# Shaping a minibinder against a DUF4258 protein

The starting design is a 94-residue minibinder, modelled with its fourth and fifth helices lying against a DUF4258 domain-containing protein from unclassified Euryarchaeota.

Target sequence: MKIYTNLKLLREDVMKLIHSKRYEINWRHIRTHHPDIKEIEILNTLIYGIYGFDKKHKEEGYISKAKFPYRTGWVRVAFMVKKVNGQLVVVITAFEEEKT

Starting design: MEEEFEKLSNEELLKKAREILENGFDIEKAFAAMRALVRKAEKNPAFSKELYDDYLSLEEKSVRAFKEGKISKEELRQYLLQAVNFFDFVLSRQ

Predicted complex (target, then binder):
Amino acid sequence: MKIYTNLKLLREDVMKLIHSKRYEINWRHIRTHHPDIKEIEILNTLIYGIYGFDKKHKEEGYISKAKFPYRTGWVRVAFMVKKVNGQLVVVITAFEEEKT
Amino acid sequence: MEEEFEKLSNEELLKKAREILENGFDIEKAFAAMRALVRKAEKNPAFSKELYDDYLSLEEKSVRAFKEGKISKEELRQYLLQAVNFFDFVLSRQ
């Protein structure tokens, strides 16, 4: 598990990992709760969203938020950076759309 | 006009797409440039074909939202600029 205290460095690493295809999406969970969410929306949120710490997952969880013109609410992606077989991987654990 | 854009290099097309969005924002030209960017991304696909098909579907939703008055032309321009930045990310080489 890699822990970040600087969200700018976190974004830089996440972008490198996405570019290298080192990310996992928990589609089973996401499709059950939000079947209309597309992979490209998750990736755009991780690349260009507003990063924050995930209070529910204290030291190891993060969030990124984005607004898309075809959605009424903000999109929030929850993720972490784990070490898997000696390599870092972005693990996307949850997706939510905030109602307004 | 999409065929004309496809003849440009990746760097030239990305620059052209930004110019279109910054100078008068001709929606038809912008859409053609974005479709050309998708075709370039599909040649050496970093991601699945489904991801690029989903982009096109979401772009159509954004254009429809603009035509129905739900978003401004400036909001559409910013979304398309974000899309150009995404394809810049996809097409870049290390």
């Amino acid at each position: 598990m890699k822990i970040y205290t600087n969200l700018k460095l976190l974004r830089e690493d996440v972008m490198k990992l996405i570019h290298s295809k080192r990310y996992e999406i928990n589609w089973r969970h996401i499709r059950t709760h939000h079947p209309d969410i597309k992979e490209i929306e998750i990736l755009n949120t991780l690349i260009y969203g507003i990063y924050g710490f995930d209070k529910k997952h204290k030291e190891e969880g993060y969030i990124s938020k984005a607004k898309f013109p075809y959605r009424t609410g903000w999109v929030r992606v929850a993720f972490m950076v784990k070490k898997v077989n000696g390599q870092l991987v972005v693990v996307i654990t949850a997706f939510e759309e905030e109602k307004t | 006009m999409e065929e004309e854009f496809e003849k440009l290099s990746n760097e030239e097309l990305l620059k052209k797409a930004r110019e279109i969005l910054e100078n008068g924002f001709d929606i038809e030209k912008a859409f053609a440039a974005m479709r050309a960017l998708v075709r370039k991304a599909e040649k050496n696909p970093a991601f699945s074909k489904e991801l690029y098909d989903d982009y096109l579907s979401l772009e159509e939703k954004s254009v429809r939202a603009f035509k129905e008055g739900k978003i401004s032309k400036e909001e559409l321009r910013q979304y398309l600029l974000q899309a150009v930045n995404f394809f810049d990310f996809v097409l870049s080489r290390q």

The fourth helix runs along the target's K38 to E41 and on to Y70. The fifth covers the target's M15, I18, H19, N44, I47 and Y48, and also reaches P69 and Y70.

Every structure and every verdict on binding here is computed, not measured. Each round changes the binder and compares the result with the reference, the best design so far.

## Round 1: S to V at position 62, F to Y at position 66

The binder's S62 grazes the target's P69 and Y70, while F66 has no steady partner. Should these changes be kept?

Yes; they are predicted to boost binding, and the variant becomes the reference. V62 packs against the target's Y70, and Y66 still makes no lasting contact. Elsewhere, the binder's D54 gains a hydrogen bond to the target's E39 backbone, A46 meets the target's H19, and F47 loses its contacts. Valine plausibly suits an aromatic neighbour better than serine, but neither change is tested alone.

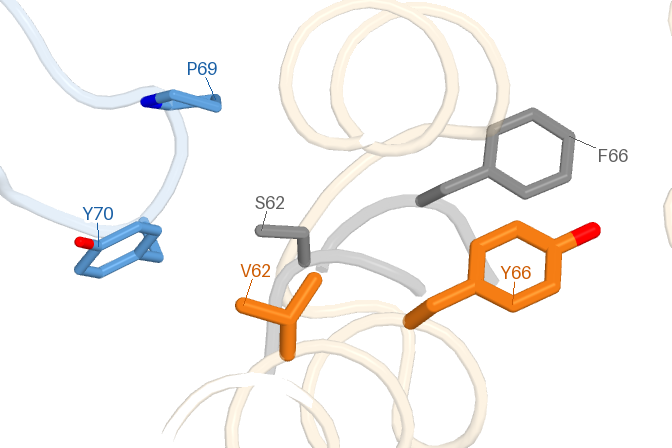
S to V at 62 and F to Y at 66 near the target's P69 and Y70, with old side chains gray, new ones orange and target residues blue. Each close-up shows one of several predicted models, with close polar atoms joined by dashes; the discussion ignores those that don't recur across predictions.

## Round 2: D to N at position 54

The binder's D54 rests on the target's K38 and I40 and hydrogen-bonds to the backbone of E39 and I40. Would you call asparagine a favourable change?

No, it is predicted to be strongly unfavourable, and no reliable bound arrangement emerges. Asparagine is similar in size but uncharged. The target's E39 and I40 begin a helix, where exposed backbone NH groups probably prefer a carboxylate.

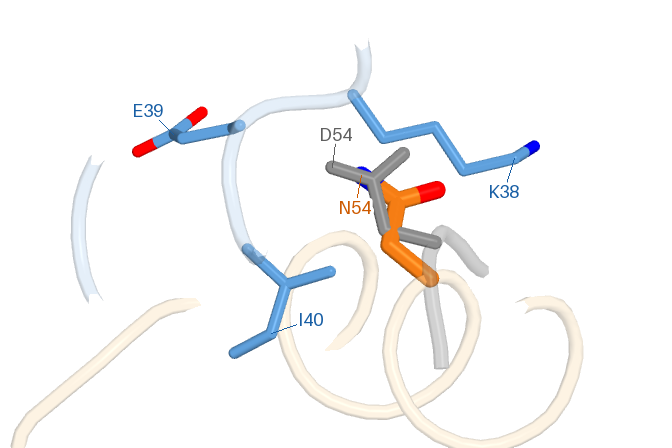
D to N at 54, with the target's K38, E39 and I40.

## Round 3: I to R at position 71

I71, in a binder loop, only brushes the target's P69. Does arginine help, hurt or do nothing?

It hurts predicted binding, so isoleucine stays. The arginine does hydrogen-bond to the backbone of the target's P69 and Y70, and it lies against Y70. These added contacts do not explain the decline.

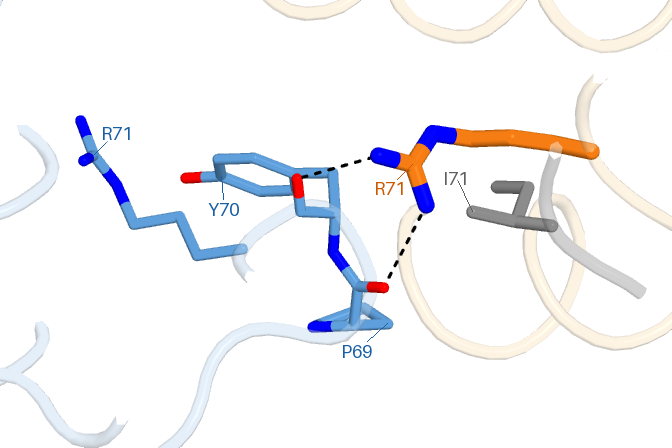
I to R at 71, with the target's P69, Y70 and R71.

## Round 4: L to M at position 51

The binder's L51 nestles against the target's E39, I40 and L43. Which way, if any, does methionine move binding?

Sharply downward, in the prediction, and the binder's placement becomes uncertain. Both residues are hydrophobic, so the site seems to need leucine's branched shape as well.

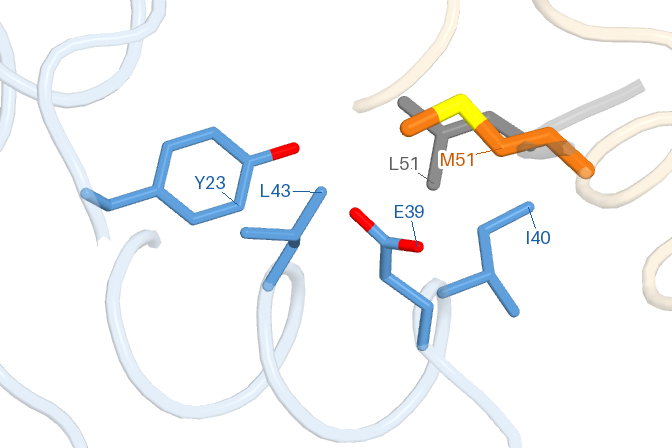
L to M at 51, with the target's Y23, E39, I40 and L43.

## Round 5: F to Q at position 89

The binder's F89 lies against the target's M15, I18, H19 and I47, and its backbone hydrogen-bonds to H19. Should glutamine go in?

No; it is expected to undermine binding badly. Q89 keeps M15 and I47 but loses I18 and H19, and the binder's D54 loses its bond to the target's I40 backbone. A polar chain is probably a poor substitute for a broad ring on this largely hydrophobic patch.

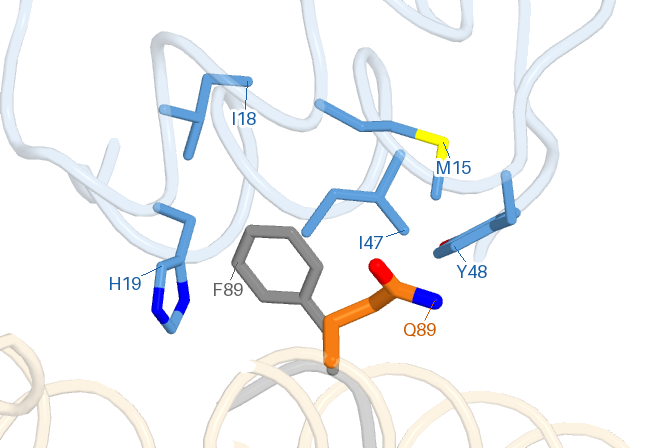
F to Q at 89, with the target's M15, I18, H19, I47 and Y48.

## Round 6: L to A at position 51, D to E at position 54

The binder's L51 covers the target's E39, I40 and L43, while D54 bonds to the backbone there. Is this pair favourable?

No, the prediction is much poorer, with no dependable docking. Alanine removes hydrophobic bulk, and glutamate carries the charge farther out. Either could be responsible.

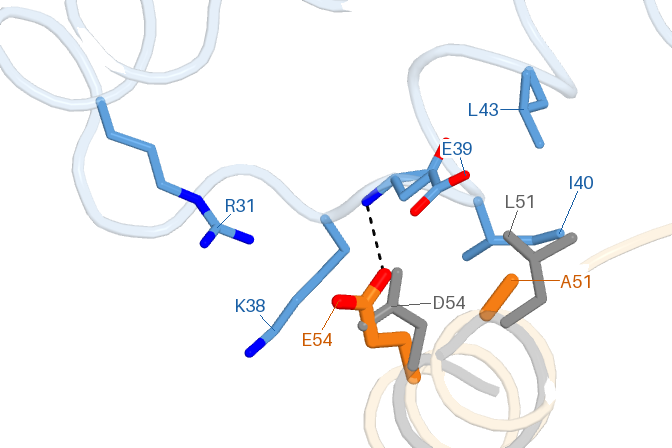
L to A at 51 and D to E at 54, with the target's R31, K38, E39, I40 and L43.

## Round 7: N to K at position 44

The binder's own N44 sits in a loop, just skimming the target's H19. How would you rate lysine: helpful, harmful or neutral?

Helpful, by the computation, and this variant becomes the reference. K44 has no steady contact with the target, so the contacts leave the gain unexplained.

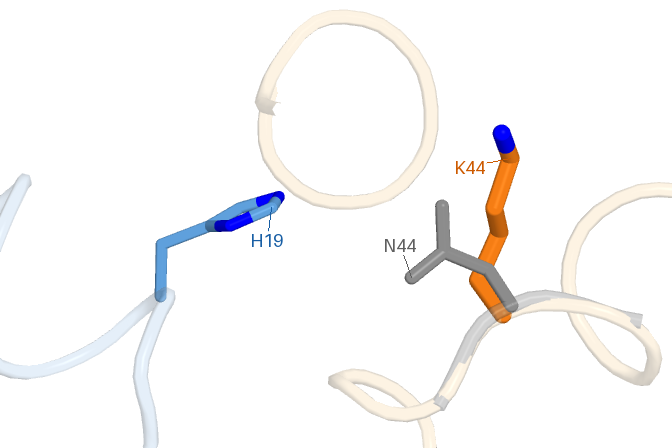
N to K at 44, with the target's H19.

## Round 8: Y to L at position 79, F to M at position 89

The binder's Y79 leans on the target's Y70, and F89 on M15, I18, H19 and I47. In what direction do these changes take binding?

Far downward, the model says, and it cannot place the binder with confidence. Both changes remove an aromatic ring, which may cost flat packing surface, but their effects cannot be separated.

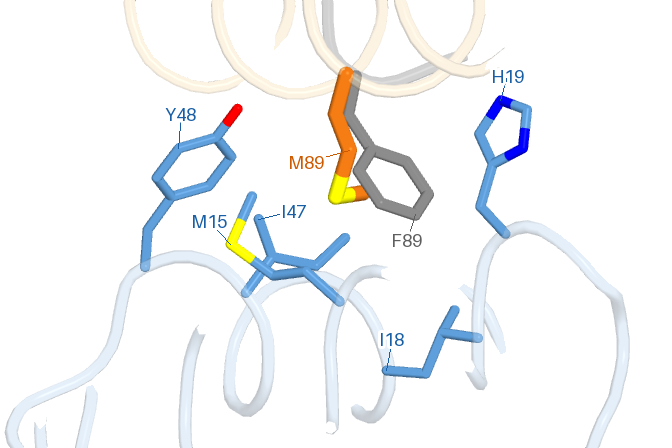
F to M at 89, laid onto the earlier design's pose, with the target's M15, I18, H19, I47 and Y48.

## Round 9: L to R at position 58, E to F at position 75

The binder's L58 contacts the target's K38, E41 and Y70, while E75 lightly meets P69. Should we adopt the pair?

No; predicted binding suffers greatly, and no convincing complex forms. Arginine might be repelled by the target's K38, or phenylalanine might crowd P69. Neither is tried alone.

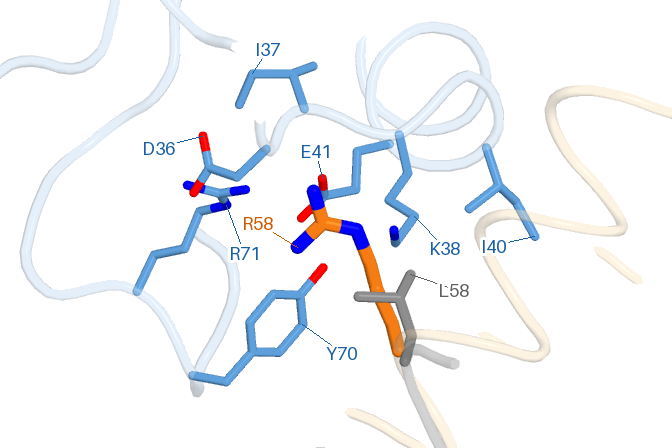
L to R at 58, laid onto the earlier design's pose, with the target's D36, I37, K38, I40, E41, Y70 and R71.

## Round 10: E to K at position 50

The binder's E50 sits at the fringe of the interface, grazing the target's E39. Could reversing its charge be favourable?

Yes, it is predicted to be favourable, and the variant becomes the reference. K50 also only grazes E39, with no salt bridge, but swapping repulsion for loose attraction may explain the gain. It comes even though the binder's K61 now lies near the target's like-charged K38.

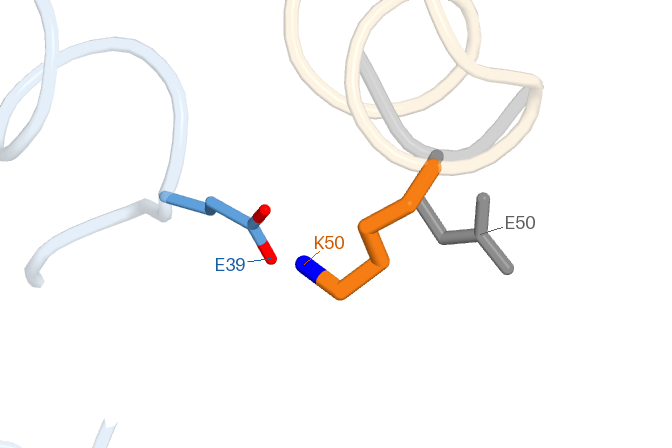
E to K at 50, with the target's E39.

## Round 11: F to L at position 89

The binder's F89 still spans the target's M15, I18, H19 and I47. Does leucine help, hurt or leave things level?

It hurts predicted binding severely, leaving no trustworthy placement. Taken with the glutamine and methionine variants, this suggests that the patch needs the ring's breadth as well as hydrophobicity.

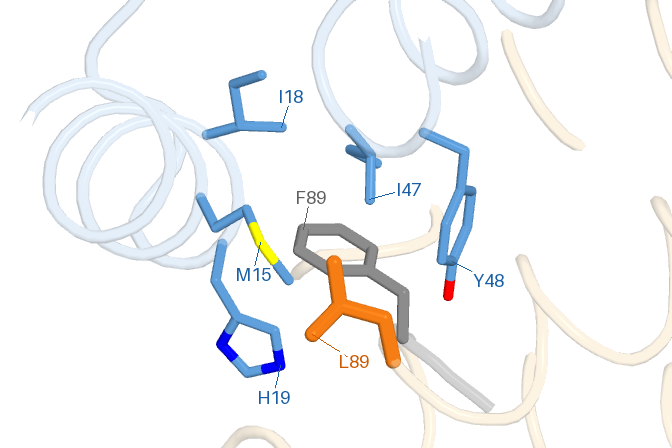
F to L at 89, laid onto the earlier design's pose, with the target's M15, I18, H19, I47 and Y48.

## Round 12: L to R at position 51

The binder's L51 touches the target's acidic E39 as well as I40 and L43. Where does arginine send binding?

Steeply down, as modelled, with no settled docking. Any attraction to E39 is probably outweighed by putting a long, charged chain against I40 and L43.

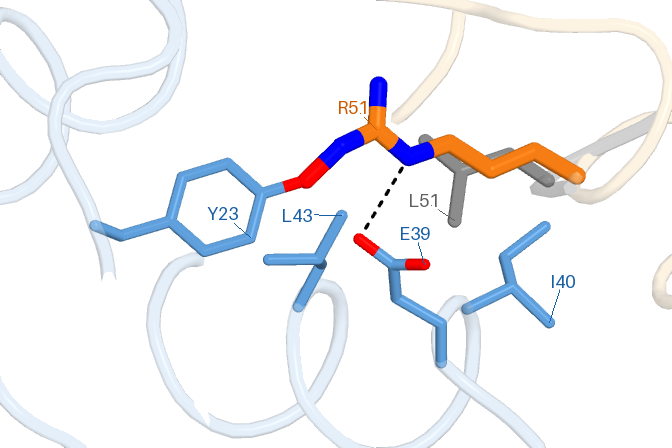
L to R at 51, with the target's Y23, E39, I40 and L43.

## Round 13: D to Y at position 54

The binder's D54 touches the target's K38 and I40 and bonds to the E39 and I40 backbone. Should tyrosine take its place?

No; it is predicted to weaken binding drastically, and the complex becomes uncertain. Like asparagine, tyrosine lacks the charge, and its bulk probably fits poorly so near the backbone.

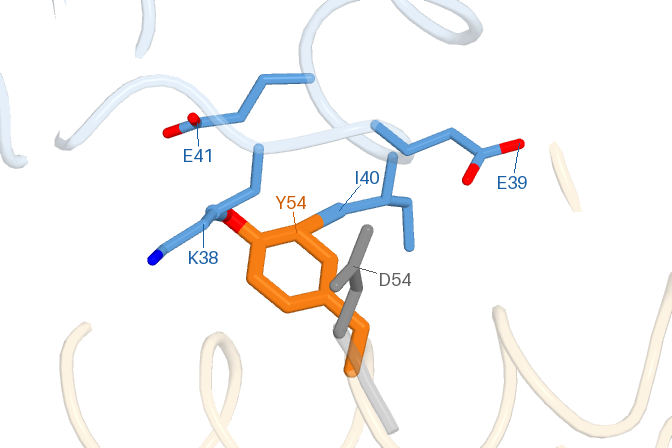
D to Y at 54, with the target's K38, E39, I40 and E41.

## Round 14: A to K at position 46, N to V at position 85

The binder's A46 touches the target's H19. N85 rests on the target's Y48 and hydrogen-bonds to it through its own backbone. Would you judge these changes favourable?

No, they are predicted to be unfavourable. K46 hydrogen-bonds to the target's H19 and, through its backbone, to K21, but V85 only skims I47 and Y48. The binder's D54 gains a salt bridge with the target's K38 while losing its backbone bonds. The losses may outweigh the gains, though neither change can be singled out.

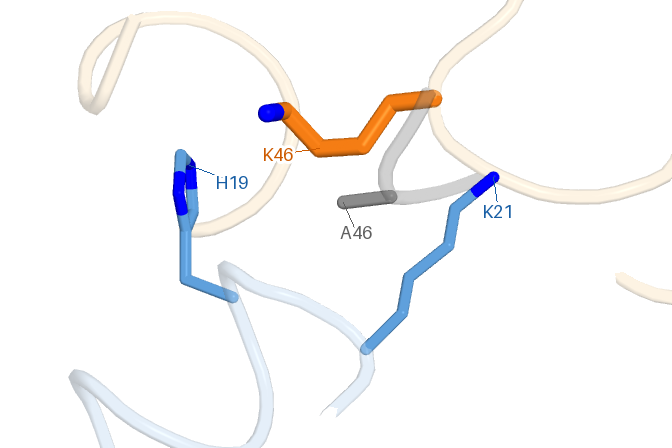
A to K at 46, with the target's H19 and K21.

## Round 15: L to A at position 51

This time the binder's L51, against the target's E39, I40 and L43, is shortened on its own. Helpful, harmful or neutral?

Very harmful, in the prediction, with no reliable placement. Alanine probably cannot fill the space. It could therefore account for round 6 by itself, which leaves glutamate at 54 unjudged.

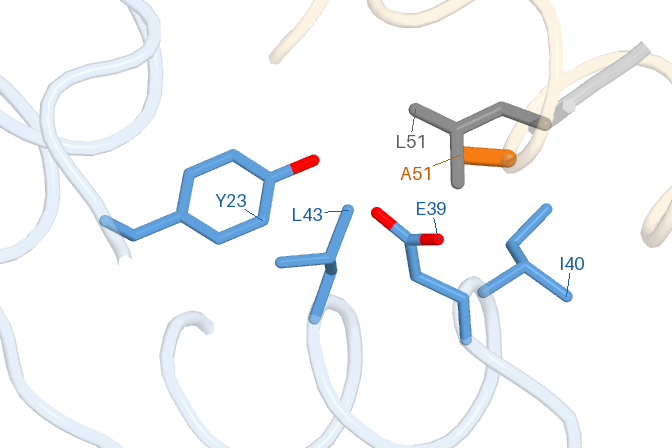
L to A at 51, with the target's Y23, E39, I40 and L43.

## Round 16: Y to H at position 55, V to P at position 62

The binder's Y55 contacts the target's I40, and V62 contacts Y70. Which way does binding go?

A long way down, by the computation, and no clear docking remains. Histidine offers a smaller, more polar ring, and proline tends to disrupt helices. Either or both may be to blame.

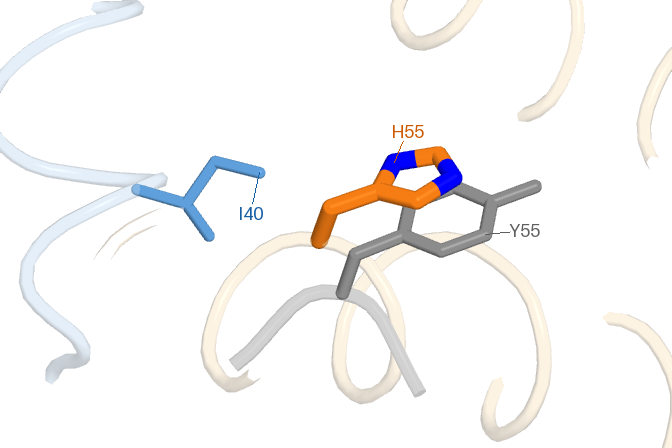
Y to H at 55, laid onto the earlier design's pose, with the target's I40.

## What does this target want?

The best design is the one from round 10. It carries N to K at 44, E to K at 50, S to V at 62 and F to Y at 66. Its modelled interface is confident, and it is predicted to bind far better than the start.

Final design: MEEEFEKLSNEELLKKAREILENGFDIEKAFAAMRALVRKAEKKPAFSKKLYDDYLSLEEKVVRAYKEGKISKEELRQYLLQAVNFFDFVLSRQ

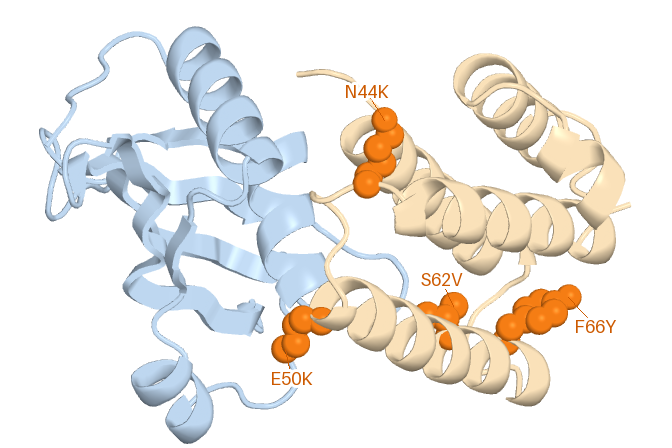
The whole final complex, target pale blue and binder pale orange, with side chains that differ from the start as orange spheres.

The predictions favour three anchors on the binder: a branched leucine at 51 against the target's I40 and L43, a short, acidic aspartate at 54 facing the E39 and I40 backbone, and an aromatic phenylalanine at 89 across M15, I18, H19 and I47.

Around them, the binder's Y55 and F86 cover the target's I40, N85 meets Y48, and L58, V62 and Y79 gather on Y70. These mostly hydrophobic or aromatic supports look worth keeping, though none is tested alone. At the edge, the predictions favour lysine at 44 and at 50, the latter near the target's E39.

They argue against arginine at 71, against assuming that extra hydrogen bonds mean a better design, and above all against replacing an anchor, even with a close chemical relative.